Minibinder design against a Rhodococcus YciI family protein

The binder covered a helical surface on a YciI family protein from Rhodococcus. One stretch of this surface carried a row of glutamates interspersed with proline and alanine, and a neighboring stretch presented proline, arginine and histidine. The structures and outcomes described here were all computed predictions, with no affinity measurements behind them.

Target sequence: MPQYLVFYTHPDPHGWRTHLEPHLEWIAEHVESGTILASGPTTTHDENRTAALIISASDRRELDELIATDPFTRHGQVTDLTVIEWDPIFGILRDYSSTGGKDTRSVIVHALRETTI

Starting binder, 83 residues: MSRREELEAALEASLEEFRRRLRGVPEPELYDLADAYKVGIGRAARALPDGPEGRELRKLYYAARREITRIAREELRRRREAS

Modelled complex:
């Protein structure tokens, strides 16, 4: 299952506060299902709140459909959306990687073999 | 009637009310109505006490929240197929 890094900015502090509670229910639902692996605020902007998520989806179309259901998206509280497919081959998320959760030593050995010609 | 059975009955009644009201709202309001029901469910789930019994009863709320989402999506699909 592909994993996606999702970043965006909240353009309006009032709108953010207005829609926060429905958005948190959306977060909770998809965290419970295992679709959202992680979600939280970032500190990359002085004037506006920003957020990052790690989301499982079969492809970009499915990811976009999910994001479209977010109360923040539906109410114009998402700008500067960046989506990057990534592979968490190291760390506590490695079960969701292309390795299927292989141990760190095995992944290192494999990676070093692929760098030789 | 057990507390679990009372909660199941109350959640089913809430889902039936949601189904009925959903058919009467225009498409732009469909997900906003669903959000209002999910917010209410979430508040009720958080009011349960901590511990094993509270965790088990919260699962009924979470199932109801998933059902709200499913009902809304099916209604949207039905309307788009009918147009």
């Amino acid at each position: 299952m592909p994993q996606y890094l999702v970043f965006y900015t909240h353009p309006d502090p009032h709108g953010w506060r207005t829609h926060l509670e429905p958005h948190l229910e959306w977060i909770a639902e998809h965290v419970e299902s295992g679709t959202i692996l992680a979600s939280g605020p970032t500190t990359t902007h002085d004037e506006n709140r920003t957020a990052a998520l790690i989301i499982s989806a079969s492809d970009r179309r499915e990811l976009d459909e999910l994001i479209a259901t977010d109360p923040f998206t539906r109410h114009g509280q998402v700008t500067d959306l960046t989506v990057i497919e990534w592979d968490p081959i190291f760390g506590i998320l490695r079960d969701y990687s292309s390795t299927g959760g292989k141990d760190t030593r095995s992944v290192i050995v494999h990676a070093l073999r692929e760098t030789t010609i | 009637m057990s507390r679990r059975e009372e909660l199941e009955a109350a959640l089913e009644a809430s889902l039936e009310e949601f189904r009925r009201r959903l058919r009467g709202v225009p498409e732009p309001e469909l997900y906003d109505l669903a959000d209002a029901y999910k917010v209410g469910i979430g508040r009720a789930a958080r009011a349960l006490p901590d511990g094993p019994e509270g965790r088990e009863l919260r699962k009924l709320y979470y199932a109801a929240r998933r059902e709200i989402t499913r009902i809304a999506r099916e209604e949207l699909r039905r309307r788009r197929e009918a147009s």

In the starting model, binder helix 2 spanned both stretches. Its Tyr31, Asp32 and Asp35 gathered around target Arg74, Val39 lay against target Glu21 and Pro22, and Lys38, Arg43 and Arg46 paired with glutamates. From helix 3, Tyr62, Arg65, Arg66 and Thr69 reached the target between Glu25 and Glu32. Each candidate was made from the template, meaning the best design up to that point, beginning with this one.

1. Y31V, D35N and Y62M together underperformed the template in silico by a wide margin. Binder Tyr31 had rested against target Arg74, Asp35 had formed a salt bridge with that arginine and touched Pro22, and Tyr62 had lain against target Glu32. The candidate could not be placed reliably on the target. Losing both an aromatic ring and a negative charge beside Arg74 may have been responsible, though the effects were not separated.

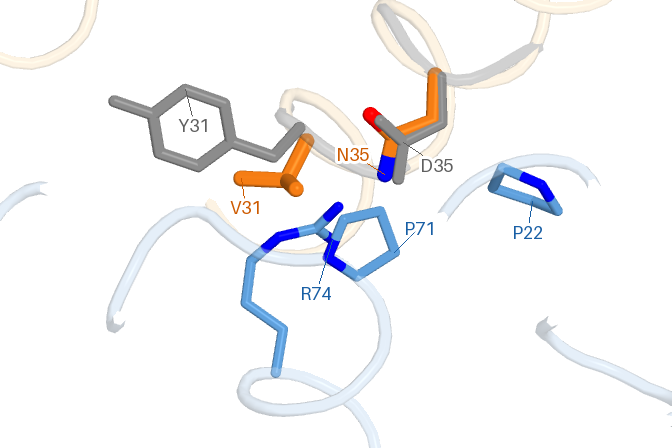
Binder substitutions D35N and Y31V are overlaid on the template pose, with old side chains gray, new ones orange, and target Pro22, Pro71 and Arg74 blue. Dashes in these pictures mark polar contacts in a single prediction; a bond that most other predictions lack is treated as absent in the text.

2. The combination of K38R, Y62T and R66K was computed to be unfavorable. Where binder Lys38 had paired with target Glu29, Arg38 sat near target Arg74, a like charge. Thr62 only grazed target Glu32, and Lys66 did not retain the salt bridge to it. Elsewhere, binder Asp35 gained contact with target Pro71, while Arg65 lost its packing against target Ala28 and Glu29. Exchanging lysine and arginine preserved charge but not pairing, perhaps because they differ in reach and shape.

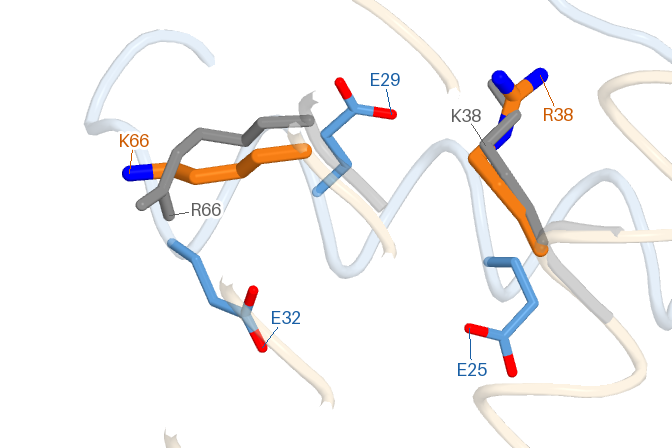
Binder substitutions K38R and R66K are shown with target Glu25, Glu29 and Glu32.

3. G42L, Y62R and R66H were predicted to be severely damaging as a set. Binder Gly42 had just brushed target Glu25, while Tyr62 and Arg66 had engaged target Glu32 through packing and a salt bridge, respectively. No dependable binding geometry emerged. Leucine may have crowded the space over Glu25, and a mostly neutral histidine would be a weak replacement for the charge of Arg66.

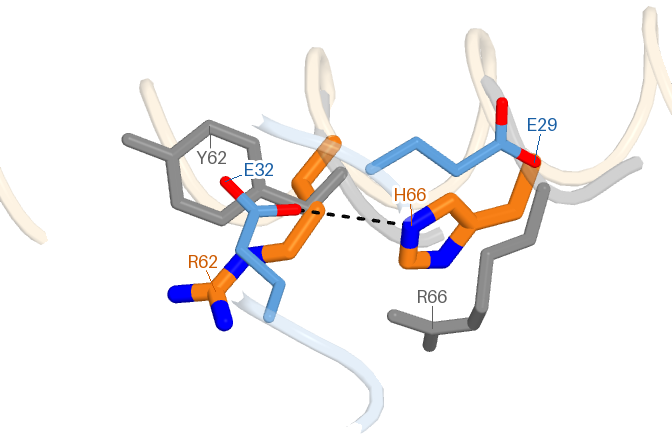
Binder substitutions R66H and Y62R appear beside target Glu29 and Glu32.

4. With K38H, R65Q and T69S, the candidate greatly underperformed in silico. The original binder residues had converged on target Glu29: Lys38 through a salt bridge, Arg65 through packing, and Thr69 through packing and a hydrogen bond. Arg65 had also paired with target Glu25 and Glu32. The new complex was too uncertain to interpret, but less positive charge facing this acidic helix was a plausible cause.

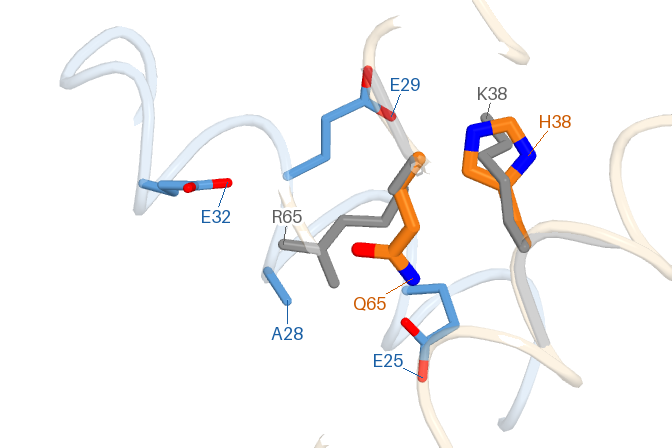
R65Q and K38H are superimposed on the template pose near target Glu25, Ala28, Glu29 and Glu32.

5. A9R, G40R and R65L together outperformed the template in silico, and this candidate replaced it. Binder positions 9 and 40 had no lasting contact with the target before or after. Leu65 kept the packing against target Glu29 but gave up the arginine's contact with Ala28 and its salt bridges to Glu25 and Glu32. Binder Arg66 also lost its bridge to Glu32, while Asp35 gained packing against target Pro71 and Lys38 against target Glu25. A compact nonpolar side chain may have let the helices settle better, although the added arginines could also have helped through longer-range attraction.

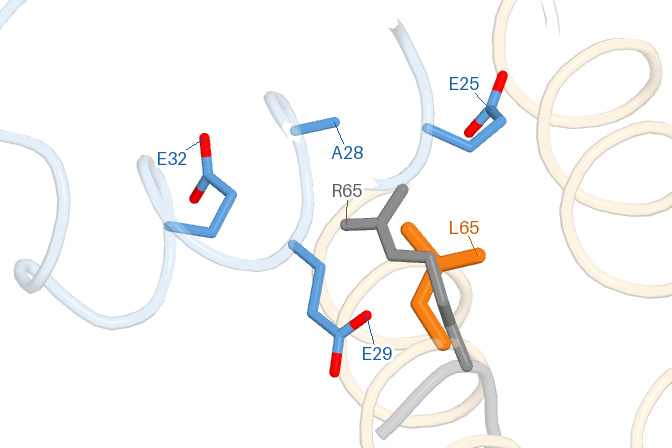
Binder substitution R65L is shown with target Glu25, Ala28, Glu29 and Glu32.

6. On the new template, K38Y, G42K and L65N were computed to be highly unfavorable. Binder Lys38 had lain across target Glu25 and paired with Glu29, which Leu65 also touched. The model gave no trustworthy placement for the candidate. Tyrosine removed the charge at 38 and asparagine the nonpolar surface at 65, while lysine at 42, despite a charge suited to Glu25, may have lacked room.

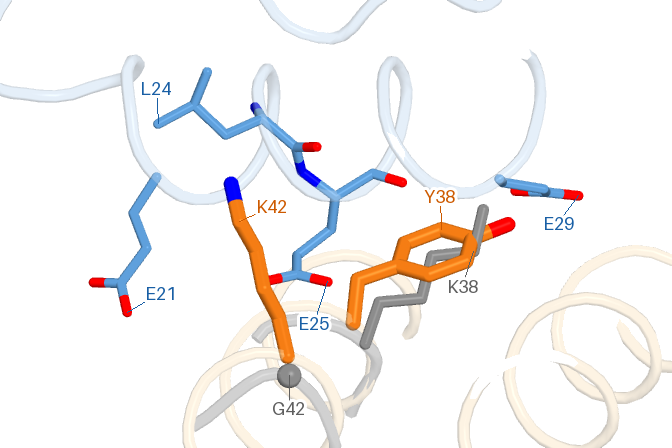
K38Y and G42K are overlaid on the template pose beside target Glu21, Leu24, Glu25 and Glu29.

7. The set Y31R, D35G and R43E was predicted to be very damaging. Binder Tyr31 and Asp35 had held target Arg74, with Asp35 also touching Pro22 and Pro71, and binder Arg43 had paired with target Glu21. The new contacts could not be established. In the old arrangement, Arg31 would have faced an arginine and Glu43 a glutamate, suggesting repulsion at both sites, and glycine might have loosened helix 2.

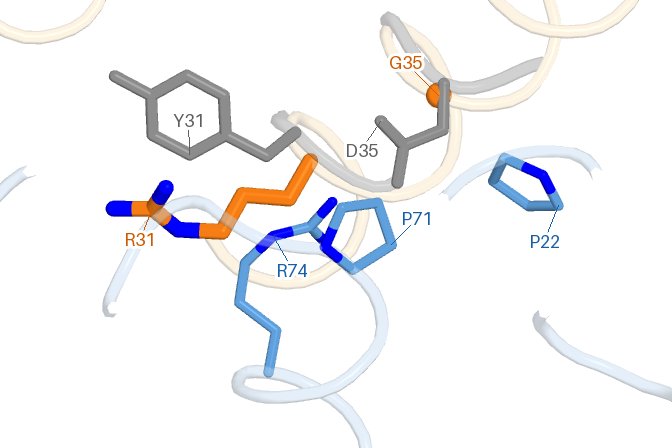
D35G and Y31R are placed on the template pose with target Pro22, Pro71 and Arg74.

8. The set E12S, P28E and E74R was predicted to be advantageous and was carried forward into the template. These binder positions, on helices 1, 2 and 3 respectively, made no persistent target contact in either design. The interface nevertheless gained a hydrogen bond from binder Tyr61 to target Glu25. The effect was presumably indirect, and the contacts did not reveal which substitution produced it.

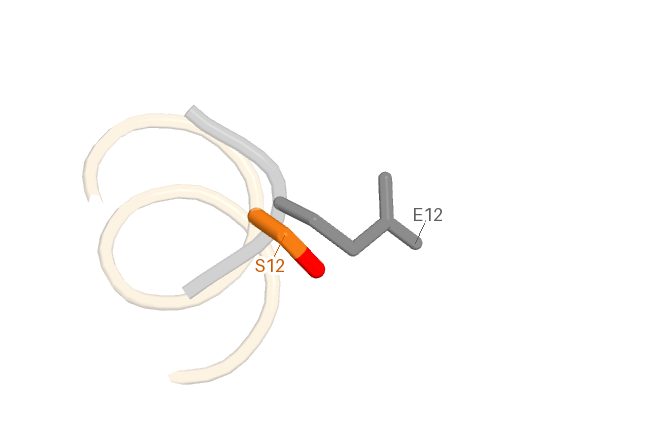
Binder substitution E12S is shown, with no target residue near enough to be drawn.

9. A candidate carrying R43D, Y61R and L65I underperformed the updated template in silico by a large margin. In the template, binder Arg43 had paired with target Glu21, Tyr61 had hydrogen-bonded to Glu25, and Leu65 had rested on Glu29. The candidate's position on the target was unresolved. Aspartate would probably repel Glu21, and the branching of isoleucine close to the backbone could have altered packing at 65.

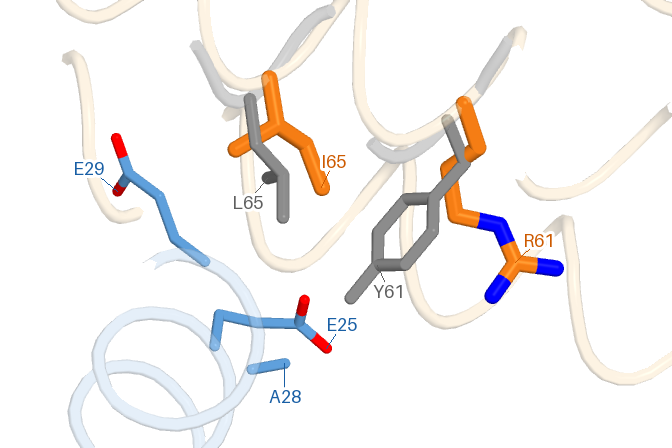
Binder substitutions L65I and Y61R appear with target Glu25, Ala28 and Glu29.

10. K38R, Y61P and L65I were computed to be strongly unfavorable. The replaced residues had engaged target Glu25 and Glu29, but the binder now sat in a different pose. Arg38 formed a salt bridge with target Asp12, touched Pro11 and Gly76, and hydrogen-bonded to the Gly76 backbone. Ile65 lay against target Pro11 and Thr79, and Pro61 had no stable partner. Proline may have distorted helix 3 as well as removing the hydroxyl that had reached Glu25, and the new contacts apparently did not compensate.

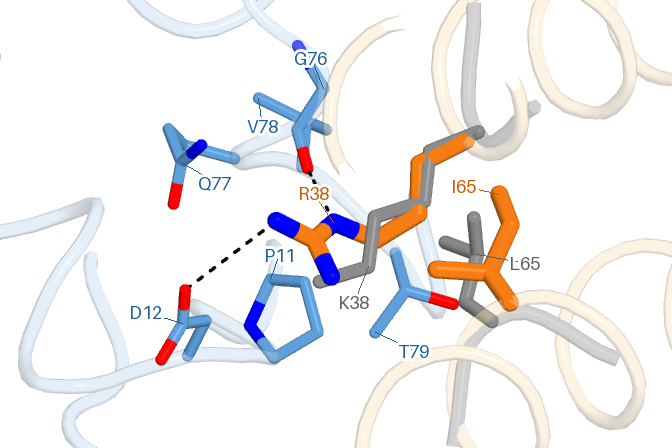
K38R and L65I are shown near target Pro11, Asp12, Gly76 and Thr79, with the template overlaid on the candidate's pose.

11. Combining K38E, G42R and R46M was predicted to be highly damaging. Binder Lys38 had formed a salt bridge with target Glu29, and Arg46 had done so with Glu21 and Glu25. No credible complex was obtained. Reversing the first charge and neutralizing the second likely spoiled the match to the glutamate row, and an arginine in place of the small Gly42 may have added crowding.

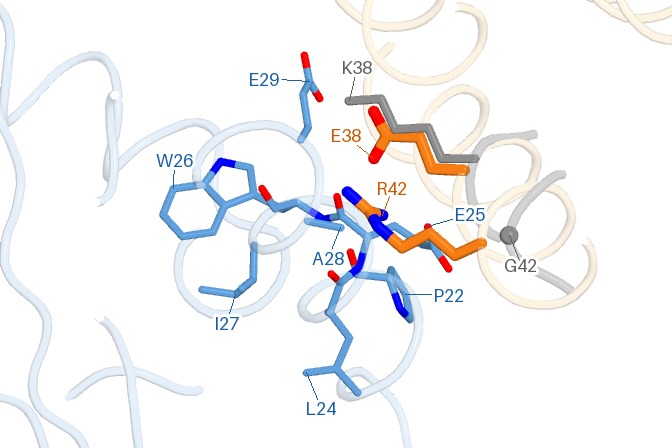
G42R and K38E are superimposed on the template pose, with target residues including Pro22, Glu25, Ala28 and Glu29.

12. With D32E, K38S and L65Y, the candidate underperformed heavily in silico. Binder Asp32 had paired with target Arg74 and hydrogen-bonded to His75, while Lys38 and Leu65 had both met target Glu29. The prediction left the new contacts uncertain. Serine could not supply lysine's charge or reach, and the longer acid at 32 and bulky ring at 65 may have fitted poorly.

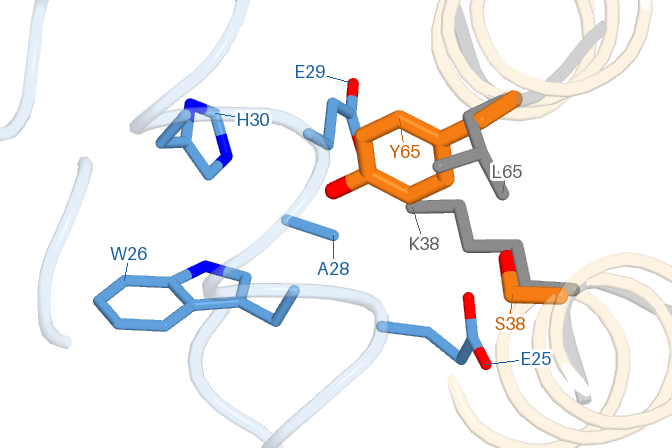
L65Y and K38S are overlaid on the template pose near target Glu25, Trp26, Ala28, Glu29 and His30.

13. Y31Q, R43Y and R46K were computed to be very unfavorable. Binder Tyr31 had leaned on target Arg74, Arg43 and Arg46 had shared target Glu21, and Arg46 had also reached Glu25. The candidate had no well-defined position. Replacing the arginines with a neutral ring and a shorter lysine plausibly weakened the modelled hold on Glu21, while glutamine offered Arg74 less surface than tyrosine had.

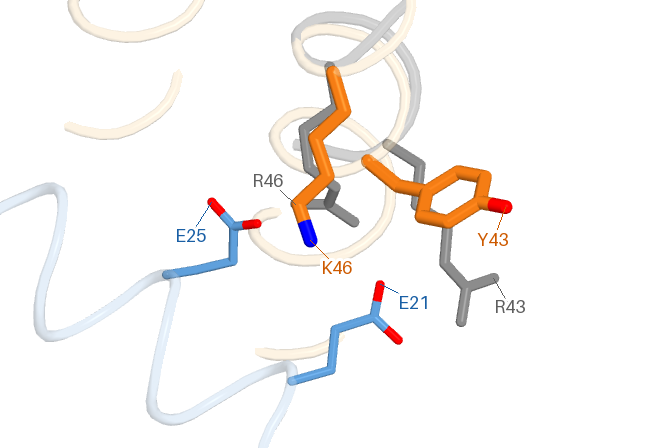
R43Y and R46K are placed on the template pose beside target Glu21 and Glu25.

14. The candidate with K38R, V39I and R43Y far underperformed the template in silico. Binder Val39 had fitted against target Glu21 and Pro22, between the salt bridges from Lys38 to target Glu29 and from Arg43 to Glu21. No reliable placement was found. Arg38 had already failed to keep the Glu29 pairing in candidate 2, and Tyr43 removed a charge, so the cost of the slightly larger isoleucine, if any, remained unknown.

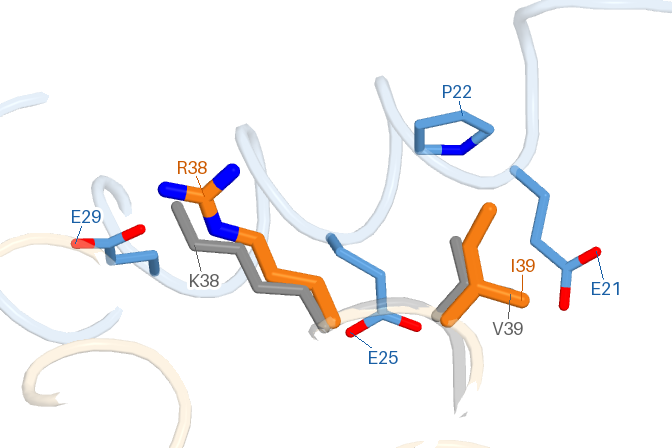
V39I and K38R are overlaid on the template pose with target Glu21, Pro22, Glu25 and Glu29.

15. Together, D35P, V39T and R43Q were predicted to be severely damaging. On successive turns of binder helix 2, Asp35 had met target Pro22, Pro71 and Arg74, Val39 had covered Glu21 and Pro22, and Arg43 had paired with Glu21. The resulting model was too doubtful for contacts to be assigned. Proline could have kinked the helix, threonine made a packing position more polar, and neither Pro35 nor Gln43 could form a salt bridge.

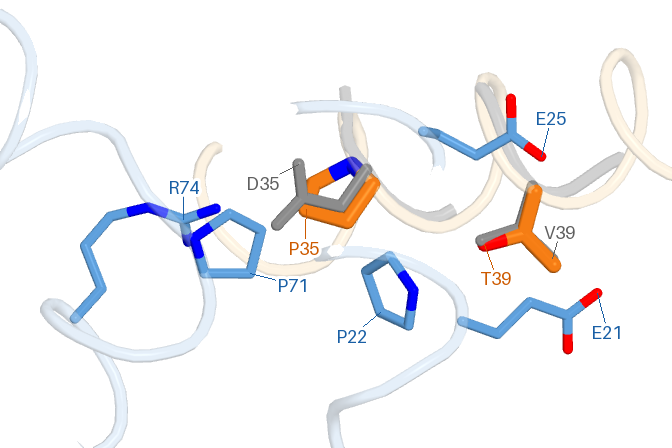
D35P and V39T are superimposed on the template pose near target Glu21, Pro22, Glu25, Pro71 and Arg74.

16. The combination of Y31H, D35E and R43I was computed to be strongly unfavorable. Binder positions 31 and 35, which had engaged target Arg74, retained a ring and a negative charge, yet no convincing pose resulted. Glutamate may have been too long for the spot Asp35 occupied by target Pro22 and Pro71. Losing the bridge from binder Arg43 to target Glu21 was an equally possible explanation.

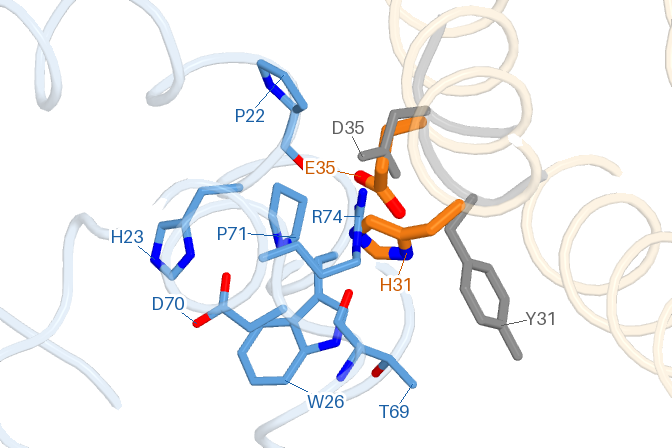
D35E and Y31H are placed on the template pose, with target residues including Pro22, Trp26, Pro71 and Arg74.

17. L65A, T69F and I71E gave a candidate that greatly underperformed in silico. Binder Leu65 had packed against target Glu29 and Thr69 had hydrogen-bonded to it, whereas Ile71 had made no regular target contact. The new arrangement was indeterminate. Alanine offered less packing surface, phenylalanine put bulk in place of a hydroxyl, and the charge at 71 might have disturbed the binder's own fold.

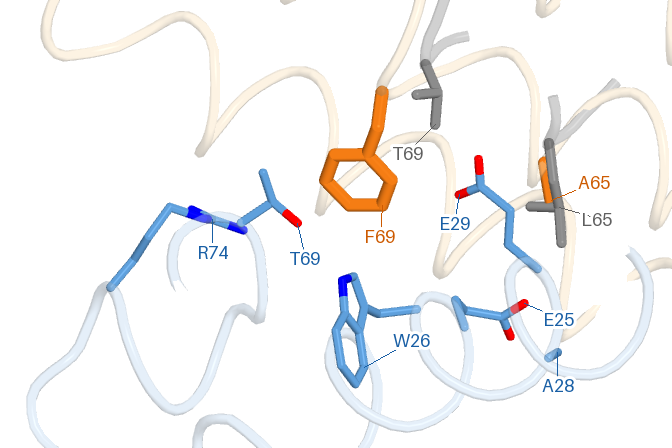
L65A and T69F are overlaid on the template pose, with target residues including Glu25, Trp26, Ala28 and Glu29.

18. As a group, Y31M, V39L and Y62D were predicted to be very damaging. All three altered binder packing residues: Tyr31 had lain against target Arg74, Val39 against Glu21 and Pro22, and Tyr62 against Ala28 and Glu32. The candidate could not be positioned with any certainty. Removing the rings probably reduced surface fit, and Asp62 would have brought a negative charge toward target Glu32.

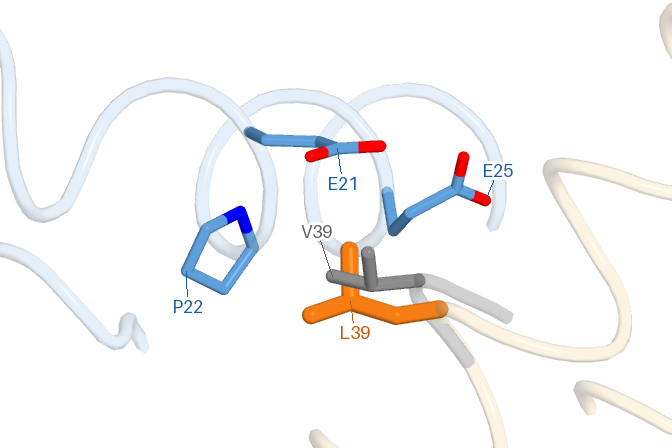
Binder substitution V39L is shown with target Glu21, Pro22 and Glu25.

19. D32S, D35E and Y62D were computed to be highly unfavorable. Binder Asp32 and Asp35 had both paired with target Arg74, Asp32 had also bonded to His75, and Tyr62 had covered target Ala28 and Glu32. The model supported no firm replacement contacts. Removing one acid and lengthening the other may have disrupted the grouping around Arg74, while Asp62 again risked repulsion from target Glu32.

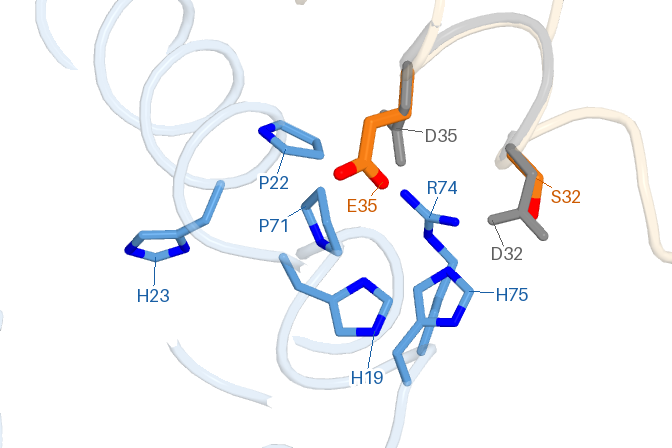
D35E and D32S are superimposed on the template pose, with target residues including Pro22, Pro71, Arg74 and His75.

The best design overall was candidate 8, which outperformed the starting binder in silico and carried A9R, E12S, P28E, G40R, R65L and E74R. Its interface was predicted with confidence.

Final binder: MSRREELERALSASLEEFRRRLRGVPEEELYDLADAYKVRIGRAARALPDGPEGRELRKLYYAALREITRIARRELRRRREAS

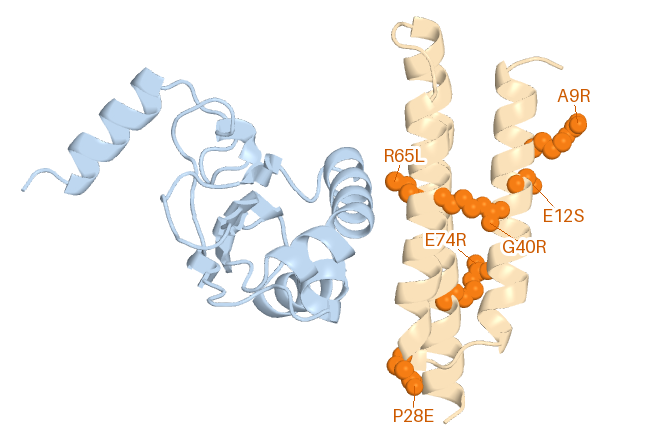
The whole final complex is shown with the target pale blue, the binder pale orange, and side chains that differ from the start as orange spheres.

The predictions favored a binder whose helix 2 complemented the target's charges. Lys38 served target Glu29, Arg43 served Glu21, and Arg46 served Glu21 and Glu25. Short acids at binder positions 32 and 35, beside the ring of Tyr31, surrounded target Arg74, with Asp32 also reaching His75. Between these charged groups, the favored designs kept a small nonpolar Val39 against target Glu21 and Pro22, and glycine at 42. On helix 3, the best model had hydroxyl groups at 61 and 69 for target Glu25 and Glu29, an aromatic ring at 62 for Ala28 and Glu32, and leucine at 65 against Glu29. Salt bridges to target Glu32 appeared dispensable.

The predictions disfavored combinations that placed acids opposite the glutamate row, removed the partners of target Arg74, added bulk at 42, or put proline within an interface helix. Even sets containing conservative exchanges such as K38R, D35E or L65I fared poorly. Because substitutions always came in groups, these single-position preferences remained inferences, but both favorable candidates left the contact residues of helix 2 intact and made most or all of their changes at positions that did not steadily touch the target.